# Fitting a helical minibinder to a Rieske domain

The site on this Rieske 2Fe-2S domain-containing protein from Alicyclobacillus mali poses a problem of mixed chemistry. It is largely nonpolar, with exposed backbone groups among its hydrophobic side chains and a glutamate at one edge. A binder must cover the greasy surface while accommodating the polar groups that it shields from water.

Target sequence: MGKSISKKIFPVCHLEDIPVLGGIECIVGGERIALFRLGSGAVRATVATCPHKGGPLCFGLVAGEVVYCPLHEWKISLADGLVEDGEQGAVPVYPVEVVDNEVYIVLSESSPHKVCGEEEGVPVK

Starting design, a 93-residue minibinder: QHYEIFKEMAEFIKEFGEILPELHELVEEMERLFGPDADPDEKPHETMKALRKLYKKLFKLYQKSPYPKRKKIRKLMRKFRKWFNVLYYLIQQ

Co-folded model of the target and the binder:
């Protein structure tokens, strides 16, 4: 069985909704997604949470093509989702298209969603 | 320039002084790492690790802080991300 999974392209947000050198979290088709805007202008998308302890990646420090999880500083490639610098793990990454200042991502079988700003729901402690 | 980044940081810390006592370490570390006599190329890996650790403390403070302190911390976190990226590229040169 190959990778013939039903996939949809979702409009997510305007490019300007994503802070340069930062990220936002959104929900697309039931998936929590982190979107990042790199210094190069490129936009990257990953699952929202770090594989270590679930840190919210959209709050992470962005530099070059990586993000550092804000909980334990795991270094995660935004190109392929692999954890770097001696740790093990990976996060899903998703293809992103930017057309006329509109950001789209490719996901499996999902519905349109609302953009979540930087102020996302933080679990009650 | 290092001094411009540091000057912006000092002004933000001064503005948030009442809500940022745990972040005095951030100001002191930034002065140590990027003061006039500092050489960030001497220990660049340690410098970047220190910045990441300070950001982790800032994020924890954000999580524990109620409105309106939380909003101010979030604004500082956005500034820190920009400063971190600028310093990252400067150290790579």
């Amino acid at each position: 069985m190959g990778k013939s999974i039903s996939k949809k392209i979702f409009p997510v947000c305007h490019l300007e909704d994503i802070p340069v050198l930062g990220g936002i979290e959104c929900i697309v088709g039931g998936e929590r997604i982190a979107l990042f805007r790199l210094g190069s202008g490129a936009v990257r998308a990953t699952v929202a949470t770090c594989p270590h302890k679930g840190g919210p990646l959209c709050f992470g420090l962005v530099a070059g093509e990586v993000v550092y999880c804000p909980l334990h500083e795991w270094k995660i490639s935004l190109a392929d989702g692999l954890v770097e610098d001696g740790e093990q793990g990976a996060v899903p990454v998703y293809p992103v298209e930017v057309v006329d200042n509109e950001v789209y991502i490719v996901l499996s079988e999902s519905s349109p969603h609302k953009v979540c700003g930087e102020e996302e729901g933080v679990p009650v402690k | 320039q290092h001094y411009e980044i540091f000057k912006e940081m000092a002004e933000f810390i001064k503005e948030f002084g009442e809500i940022l006592p745990e972040l005095h370490e951030l100001v002191e570390e930034m002065e140590r790492l990027f003061g006039p006599d500092a050489d960030p190329d001497e220990k660049p890996h340690e410098t970047m690790k220190a910045l990441r650790k300070l950001y982790k403390k800032l994020f924890k403070l954000y999580q524990k802080s109620p409105y309106p302190k939380r909003k101010k911390i979030r604004k500082l976190m956005r500034k820190f991300r920009k400063w971190f990226n600028v310093l990252y590229y400067l150290i790579q040169q």

Every structure and binding outcome here is a computed prediction, with no affinity measurement behind it.

The binder's helix 3 faces target Pro56, Phe59, Pro70, Leu71 and Glu73, while helix 4 lies against strands carrying target Leu21, Leu61, Ala63 and Tyr68. Both chains have a Phe59. In each round, a script makes a pair of edits to the template, the best binder so far, and the variant is compared with it.

## The hydrophobic patch and its neighbours

Round 1 changes Lys56 to Arg and Phe59 to Tyr, and predicted binding is essentially unchanged. Binder Tyr59 occupies the same patch as the phenylalanine, formed by target Pro56, Phe59, Pro70 and Leu71, so an extra hydroxyl seems tolerable. Arg56 still touches target Leu71 and adds a hydrogen bond to its backbone and a salt bridge to target Glu73. These bonds bring no net gain, and neither edit is kept.

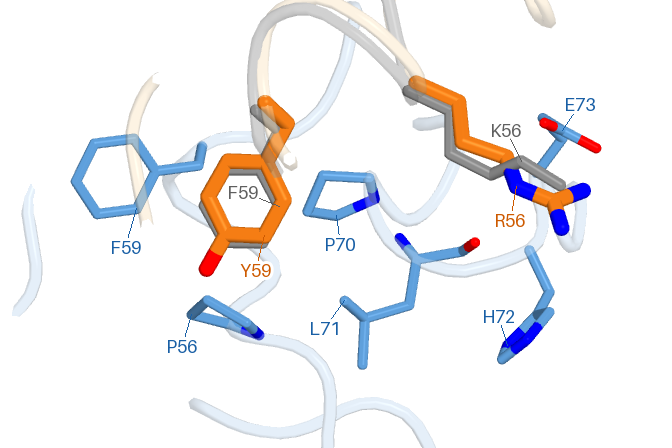
Phe59 to Tyr and Lys56 to Arg near target Pro56, Phe59, Leu71 and Glu73, with old side chains gray, new ones orange and target residues blue. Dashes in these pictures mark polar contacts in a single prediction; a bond that most other predictions lack is treated as absent in the text.

In round 2, Arg74 to Met with Tyr89 to Asn is predicted to boost binding. On helix 4, Arg74 has no lasting contact with the target, whereas Met74 rests against target Phe59. A flexible, nonpolar side chain suits an exposed ring, which may explain the gain, though the edits are not tested separately. Asn89 gives up the tyrosine's faint touch on target Gly64. Elsewhere, binder Tyr55 stops packing against target Phe59, and binder Arg81 loses its hydrogen bond to the backbone of target Cys58. This variant becomes the template.

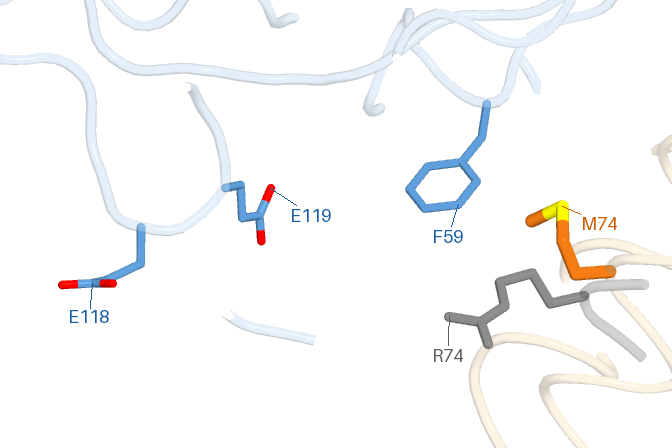
Arg74 to Met, with target Phe59, Glu118 and Glu119.

Round 3 brings Arg52 to Gly and Tyr55 to Trp, and the modelled interface deteriorates. Binder Arg52 lies against target Tyr68 and pairs with target Glu73; glycine can do neither and also tends to destabilize a helix. Trp55 preserves the tyrosine's hydrogen bond to the backbone of target Phe59 and its contact with Leu61, but leaves Gly60. The template's salt bridge from binder Lys56 to target Glu73 also disappears. Weaker charge pairing is a plausible cause, and the template stands.

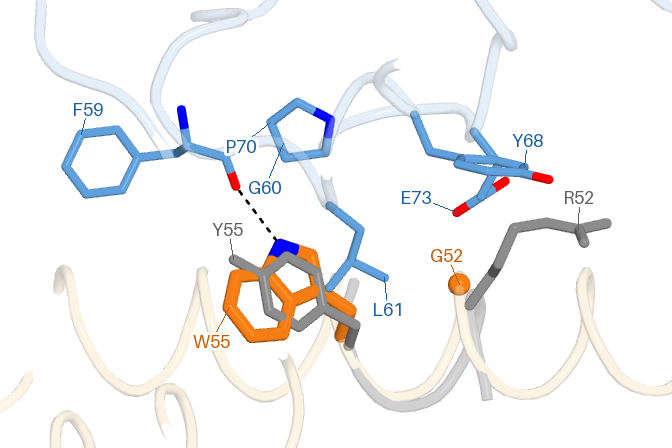
Tyr55 to Trp and Arg52 to Gly, with target Phe59, Leu61, Tyr68 and Glu73.

Tyr55 to Phe and Phe59 to Leu, in round 4, are expected to hurt badly. The variant cannot be placed reliably on the target, so its contacts are unknown. Phenylalanine lacks the hydroxyl with which binder Tyr55 can bond to the target backbone, and leucine offers the hydrophobic patch less surface than a ring. Either could matter, and both are dropped.

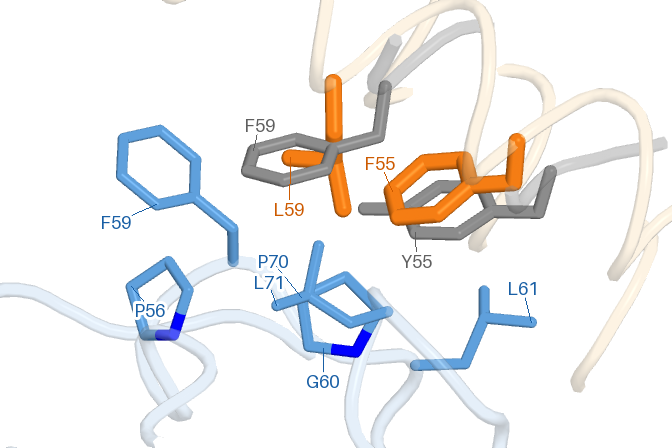
Phe59 to Leu and Tyr55 to Phe, overlaid on the template's pose near target Pro56, Phe59, Leu61 and Leu71.

Round 5 pairs Phe59 to Ile with Phe84 to Trp and scores far below the template, without a trustworthy binding geometry. Branched isoleucine may fit poorly where a flat ring meets the target's prolines. Tryptophan meanwhile enlarges the helix 4 residue that covers target Leu61, Ala63 and Tyr68. This round alone cannot divide the blame, and the pair is discarded.

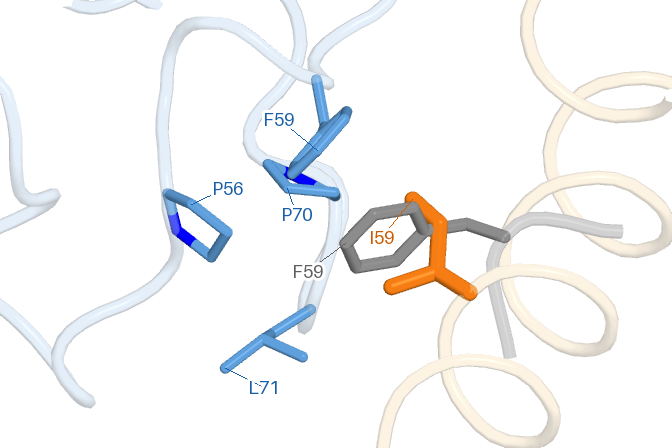
Phe59 to Ile, with target Pro56, Phe59, Pro70 and Leu71.

With Phe59 to Asp and Arg81 to Lys, round 6 comes out far behind in the prediction. No dependable complex emerges. Lysine conserves the charge of binder Arg81, which lies against target Leu21, Gly22 and Leu61. Aspartate is the likelier problem, since a carboxylate on a nonpolar patch would shed water without gaining a partner. The template is retained.

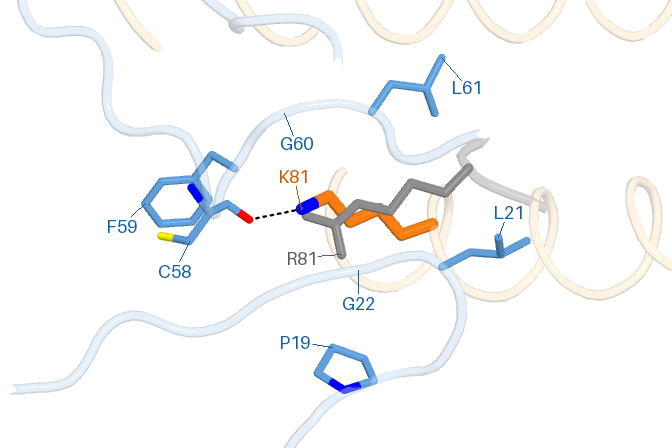
Arg81 to Lys, with target Leu21, Gly22, Cys58 and Leu61.

## The acidic edge and the strands

Round 7 makes Lys53 to Arg and Lys56 to Glu, which together are predicted to diminish binding sharply. The binder's placement becomes uncertain. In the template, Lys53 only grazes target Glu73, while Lys56 forms a salt bridge with it and touches target Leu71. Reversing the charge at binder position 56 probably turns attraction into repulsion. Neither edit survives.

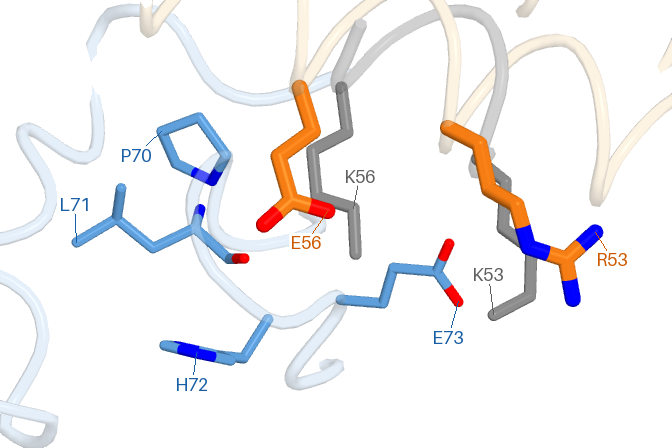
Lys56 to Glu and Lys53 to Arg, with target Pro70, Leu71, His72 and Glu73.

Arg52 to Pro and Tyr88 to Arg leave round 8 far below the template in predicted binding, with no credible docked arrangement. Proline removes a partner of target Glu73 and may kink helix 3, because it has no backbone NH for helical hydrogen bonding. Arginine puts a charge where binder Tyr88 covers target Ala63. Both are plausible liabilities, and the variant is set aside.

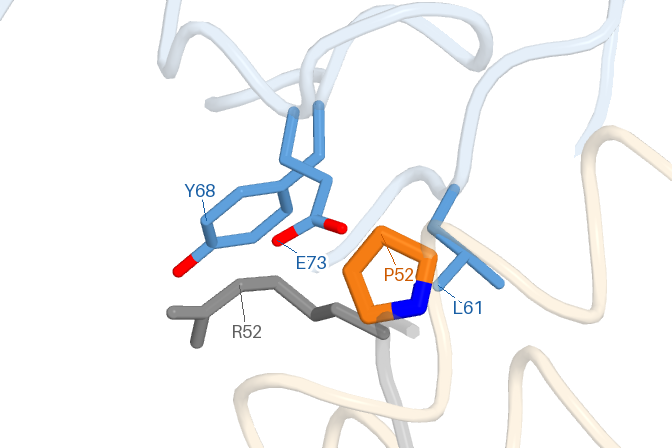
Arg52 to Pro, superimposed on the template's pose near target Leu61, Tyr68 and Glu73.

For round 9 the edits are Arg81 to Gln and Phe84 to Trp, and the prediction comes out about level. Gln81 trades the arginine's packing for a hydrogen bond to the backbone of target Gly60. Trp84 holds target Leu61 and Tyr68 but loses Ala63. Binder Lys56 swaps its salt bridge for a hydrogen bond to the backbone of target Leu71. The template stays, but tryptophan can evidently fit at position 84, which points to Ile59 as the main trouble in round 5.

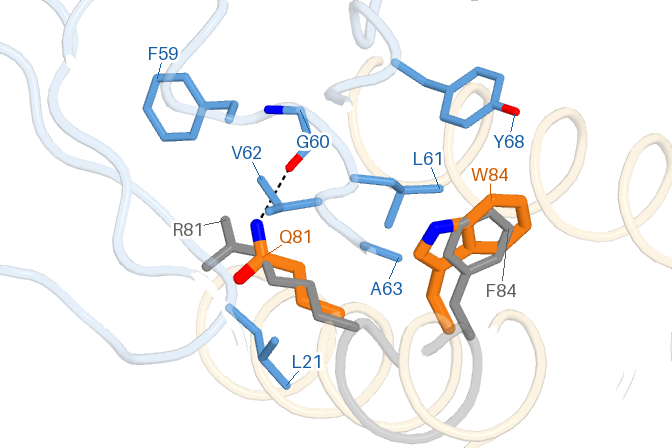
Arg81 to Gln and Phe84 to Trp, with target Gly60, Leu61, Ala63 and Tyr68.

In round 10, Asn85 to Ile and Tyr88 to Asp make the modelled interface deteriorate severely. Binder Asn85 touches target Leu21 and Ala63 and hydrogen-bonds to the backbone of Val62; isoleucine keeps only the Leu21 contact. Asp88 still meets target Ala63, but brings a charge to a methyl group. The pair seems to reverse the polarity these spots prefer, and binder Arg81 regaining its bond to target Cys58 does not compensate. Both edits are rejected.

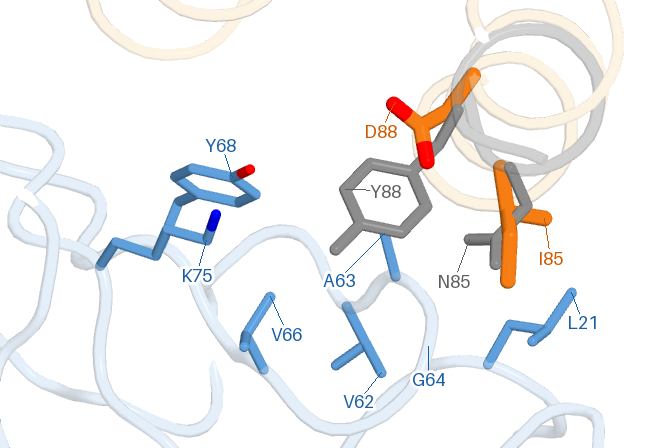
Asn85 to Ile and Tyr88 to Asp, with target Leu21, Val62, Ala63 and Gly64.

Round 11, with Phe59 to Leu and Tyr88 to Leu, scores far below the template. The model finds no convincing way to seat the binder. Both positions remain hydrophobic, so greasiness alone appears insufficient: the breadth of a ring may be needed at the target's Pro56 patch, over its Ala63, or both. Nothing is carried forward.

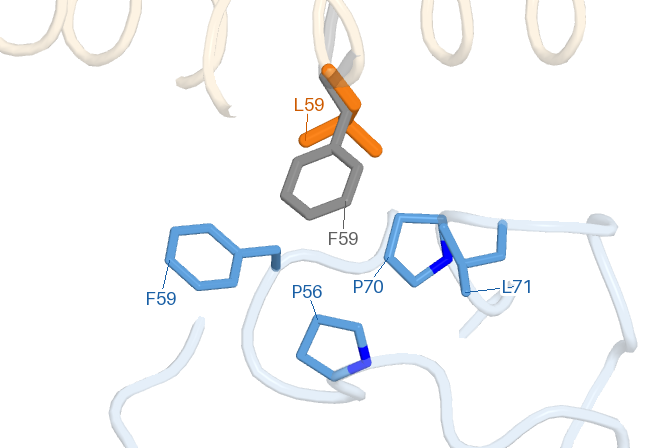
Phe59 to Leu, placed on the template's pose beside target Pro56, Phe59, Pro70 and Leu71.

Lys56 to Tyr and Phe80 to Met are expected to hurt in round 12. Tyr56 leaves target Leu71 to lie against Pro70 and Glu73, and hydrogen-bonds to the latter's backbone, but cannot form a salt bridge. Met80, like the phenylalanine, only brushes target Leu61. Together with rounds 1 and 7, this suggests that binder position 56 prefers a positive charge. The template is unchanged.

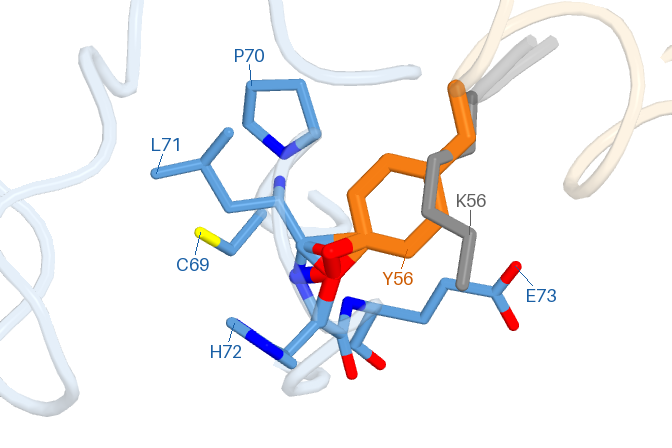
Lys56 to Tyr, with target Pro70, Leu71, His72 and Glu73.

## The periphery and the face of helix 3

Round 13 introduces Phe34 to Arg and Gln92 to His, and comes out ahead in the prediction. Neither position, on helices 2 and 4 respectively, holds a sustained target contact before or after. Elsewhere, binder Phe84 gains target Val62 and binder Tyr88 gains target Gly64, while binder Arg81 leaves target Leu61. Helix 4 may sit slightly differently, but the contacts do not establish why the design improves. Both edits enter the template.

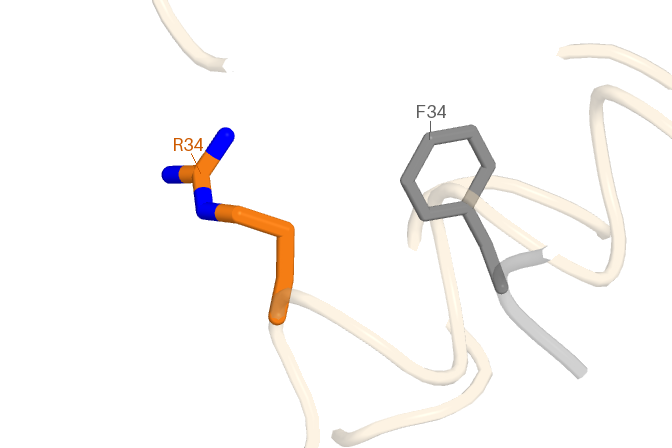
Phe34 to Arg, with the old binder laid onto the new pose and no target residue near enough to draw.

In round 14, Leu51 to His and Phe59 to Trp are predicted to diminish binding greatly. His51 loses the leucine's nonpolar contact with target Leu61. Trp59 reaches the same target residues as the phenylalanine, yet binder Lys56 loses its salt bridge to target Glu73 and binder Phe84 leaves target Val62. The larger ring may displace its neighbours. The variant is dropped.

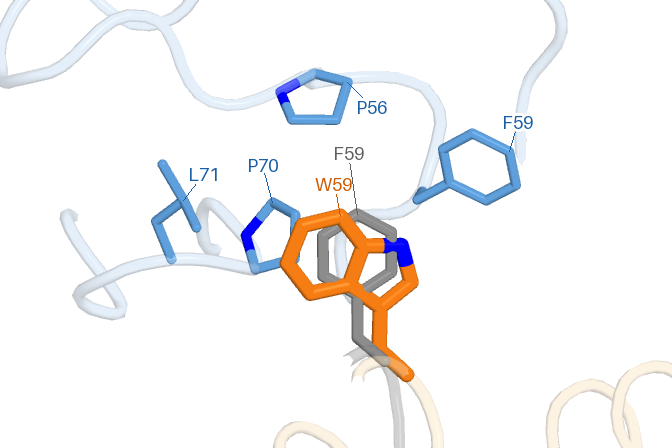
Phe59 to Trp, with target Pro56, Phe59, Pro70 and Leu71.

Round 15 combines Arg52 to Ser with Phe59 to Trp, and the modelled interface is much poorer. Ser52 touches target Glu73 but forfeits the salt bridge and the contact with target Tyr68. Trp59 retains target Pro56 and Phe59 while losing Pro70 and Leu71, so a bigger side chain here reaches less of the patch. Binder Phe84 again leaves target Val62, and the template remains.

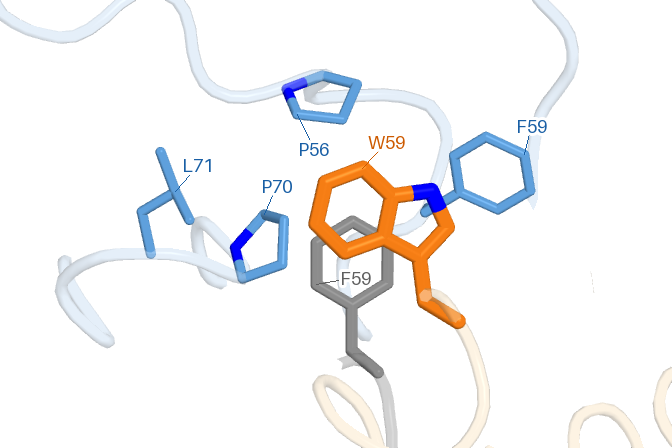
Phe59 to Trp in the Ser52 variant, with target Pro56, Phe59, Pro70 and Leu71.

Tyr55 to Phe with Phe59 to Trp puts round 16 far behind in the prediction. Phe55 stays against target Leu61 but loses the hydrogen bond to the backbone of target Phe59. Trp59 covers the usual patch, while the contacts from binder Lys56 to target Glu73 and binder Phe84 to target Val62 vanish. Neither edit is kept. Tryptophan is never tested alone here, but its poor showing with different partners suggests that it is too bulky.

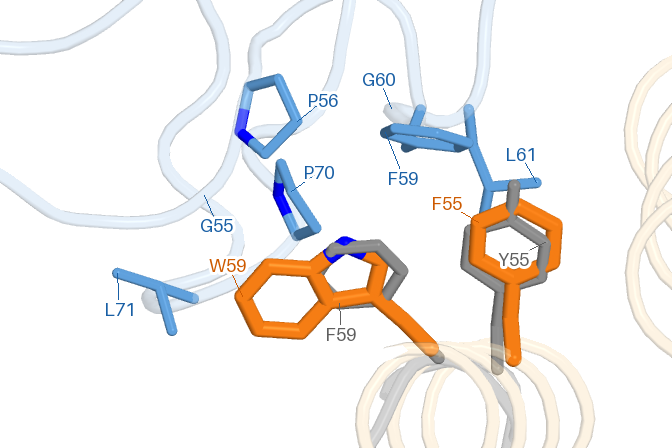
Phe59 to Trp and Tyr55 to Phe, with target Pro56, Phe59, Leu61 and Leu71.

Round 17 changes Lys49 to Arg and Leu90 to Met, leaving predicted binding about where it was. Both edits are conservative, and neither the old nor the new side chains engage the target consistently, which probably explains the indifference. The template keeps its residues.

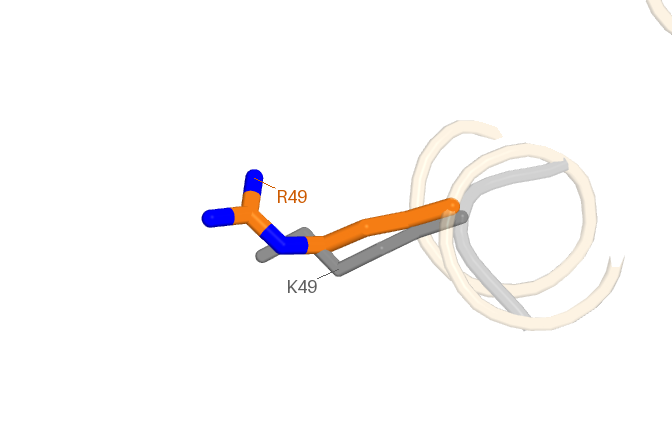
Lys49 to Arg, with no target residue close enough to appear.

Lys53 to Ala and Tyr55 to Val, in round 18, are expected to hurt considerably. The complex has no reliable predicted arrangement. Binder Lys53 merely skims target Glu73, so suspicion falls on valine, which favors helices less, has a shorter reach toward target Leu61 and lacks a group to bond with the target backbone. The pair is not adopted.

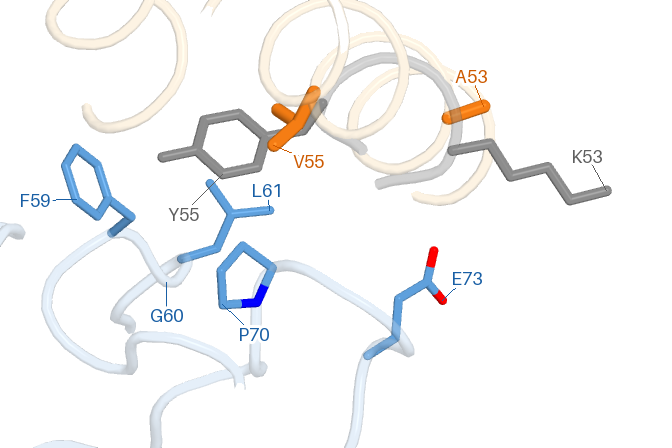
Tyr55 to Val and Lys53 to Ala, overlaid on the template's pose near target Phe59, Leu61 and Glu73.

## The whole interface

The best design is the template from round 13, carrying Phe34 to Arg, Arg74 to Met, Tyr89 to Asn and Gln92 to His. It scores far above the start in predicted binding, and its interface is modelled with confidence.

Final design: QHYEIFKEMAEFIKEFGEILPELHELVEEMERLRGPDADPDEKPHETMKALRKLYKKLFKLYQKSPYPKRKKIMKLMRKFRKWFNVLYNLIHQ

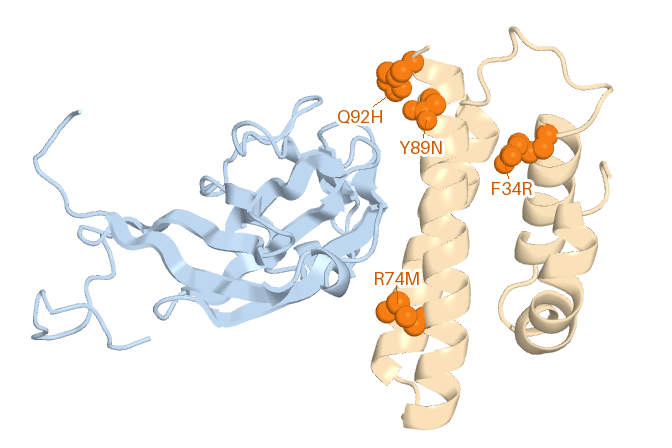
The final complex, with the target pale blue, the binder pale orange and side chains that differ from the start as orange spheres.

Because the edits come in pairs, preferences at single positions are inferences. The predictions favor a six-membered aromatic ring at binder position 59, phenylalanine or perhaps tyrosine, against target Pro56, Phe59, Pro70 and Leu71. Variants with leucine, isoleucine, aspartate or tryptophan there all fare much worse. Binder Tyr62 and Met74 add cover for target Phe59, while Tyr55 combines a hydrogen bond to that residue's backbone with packing against target Leu61, which binder Leu51 also touches.

Beside target Glu73, the predictions favor long, positive side chains at binder positions 52 and 56. Over the target's strands, they favor aromatic residues at binder positions 84 and 88. Asparagine is the safer choice at 85, although in the final model it retains only its contact with target Leu21. The changes to avoid are charges on the nonpolar surfaces, an acid facing target Glu73, glycine or proline within helix 3, and loss of the hydrogen-bonding group at binder position 55.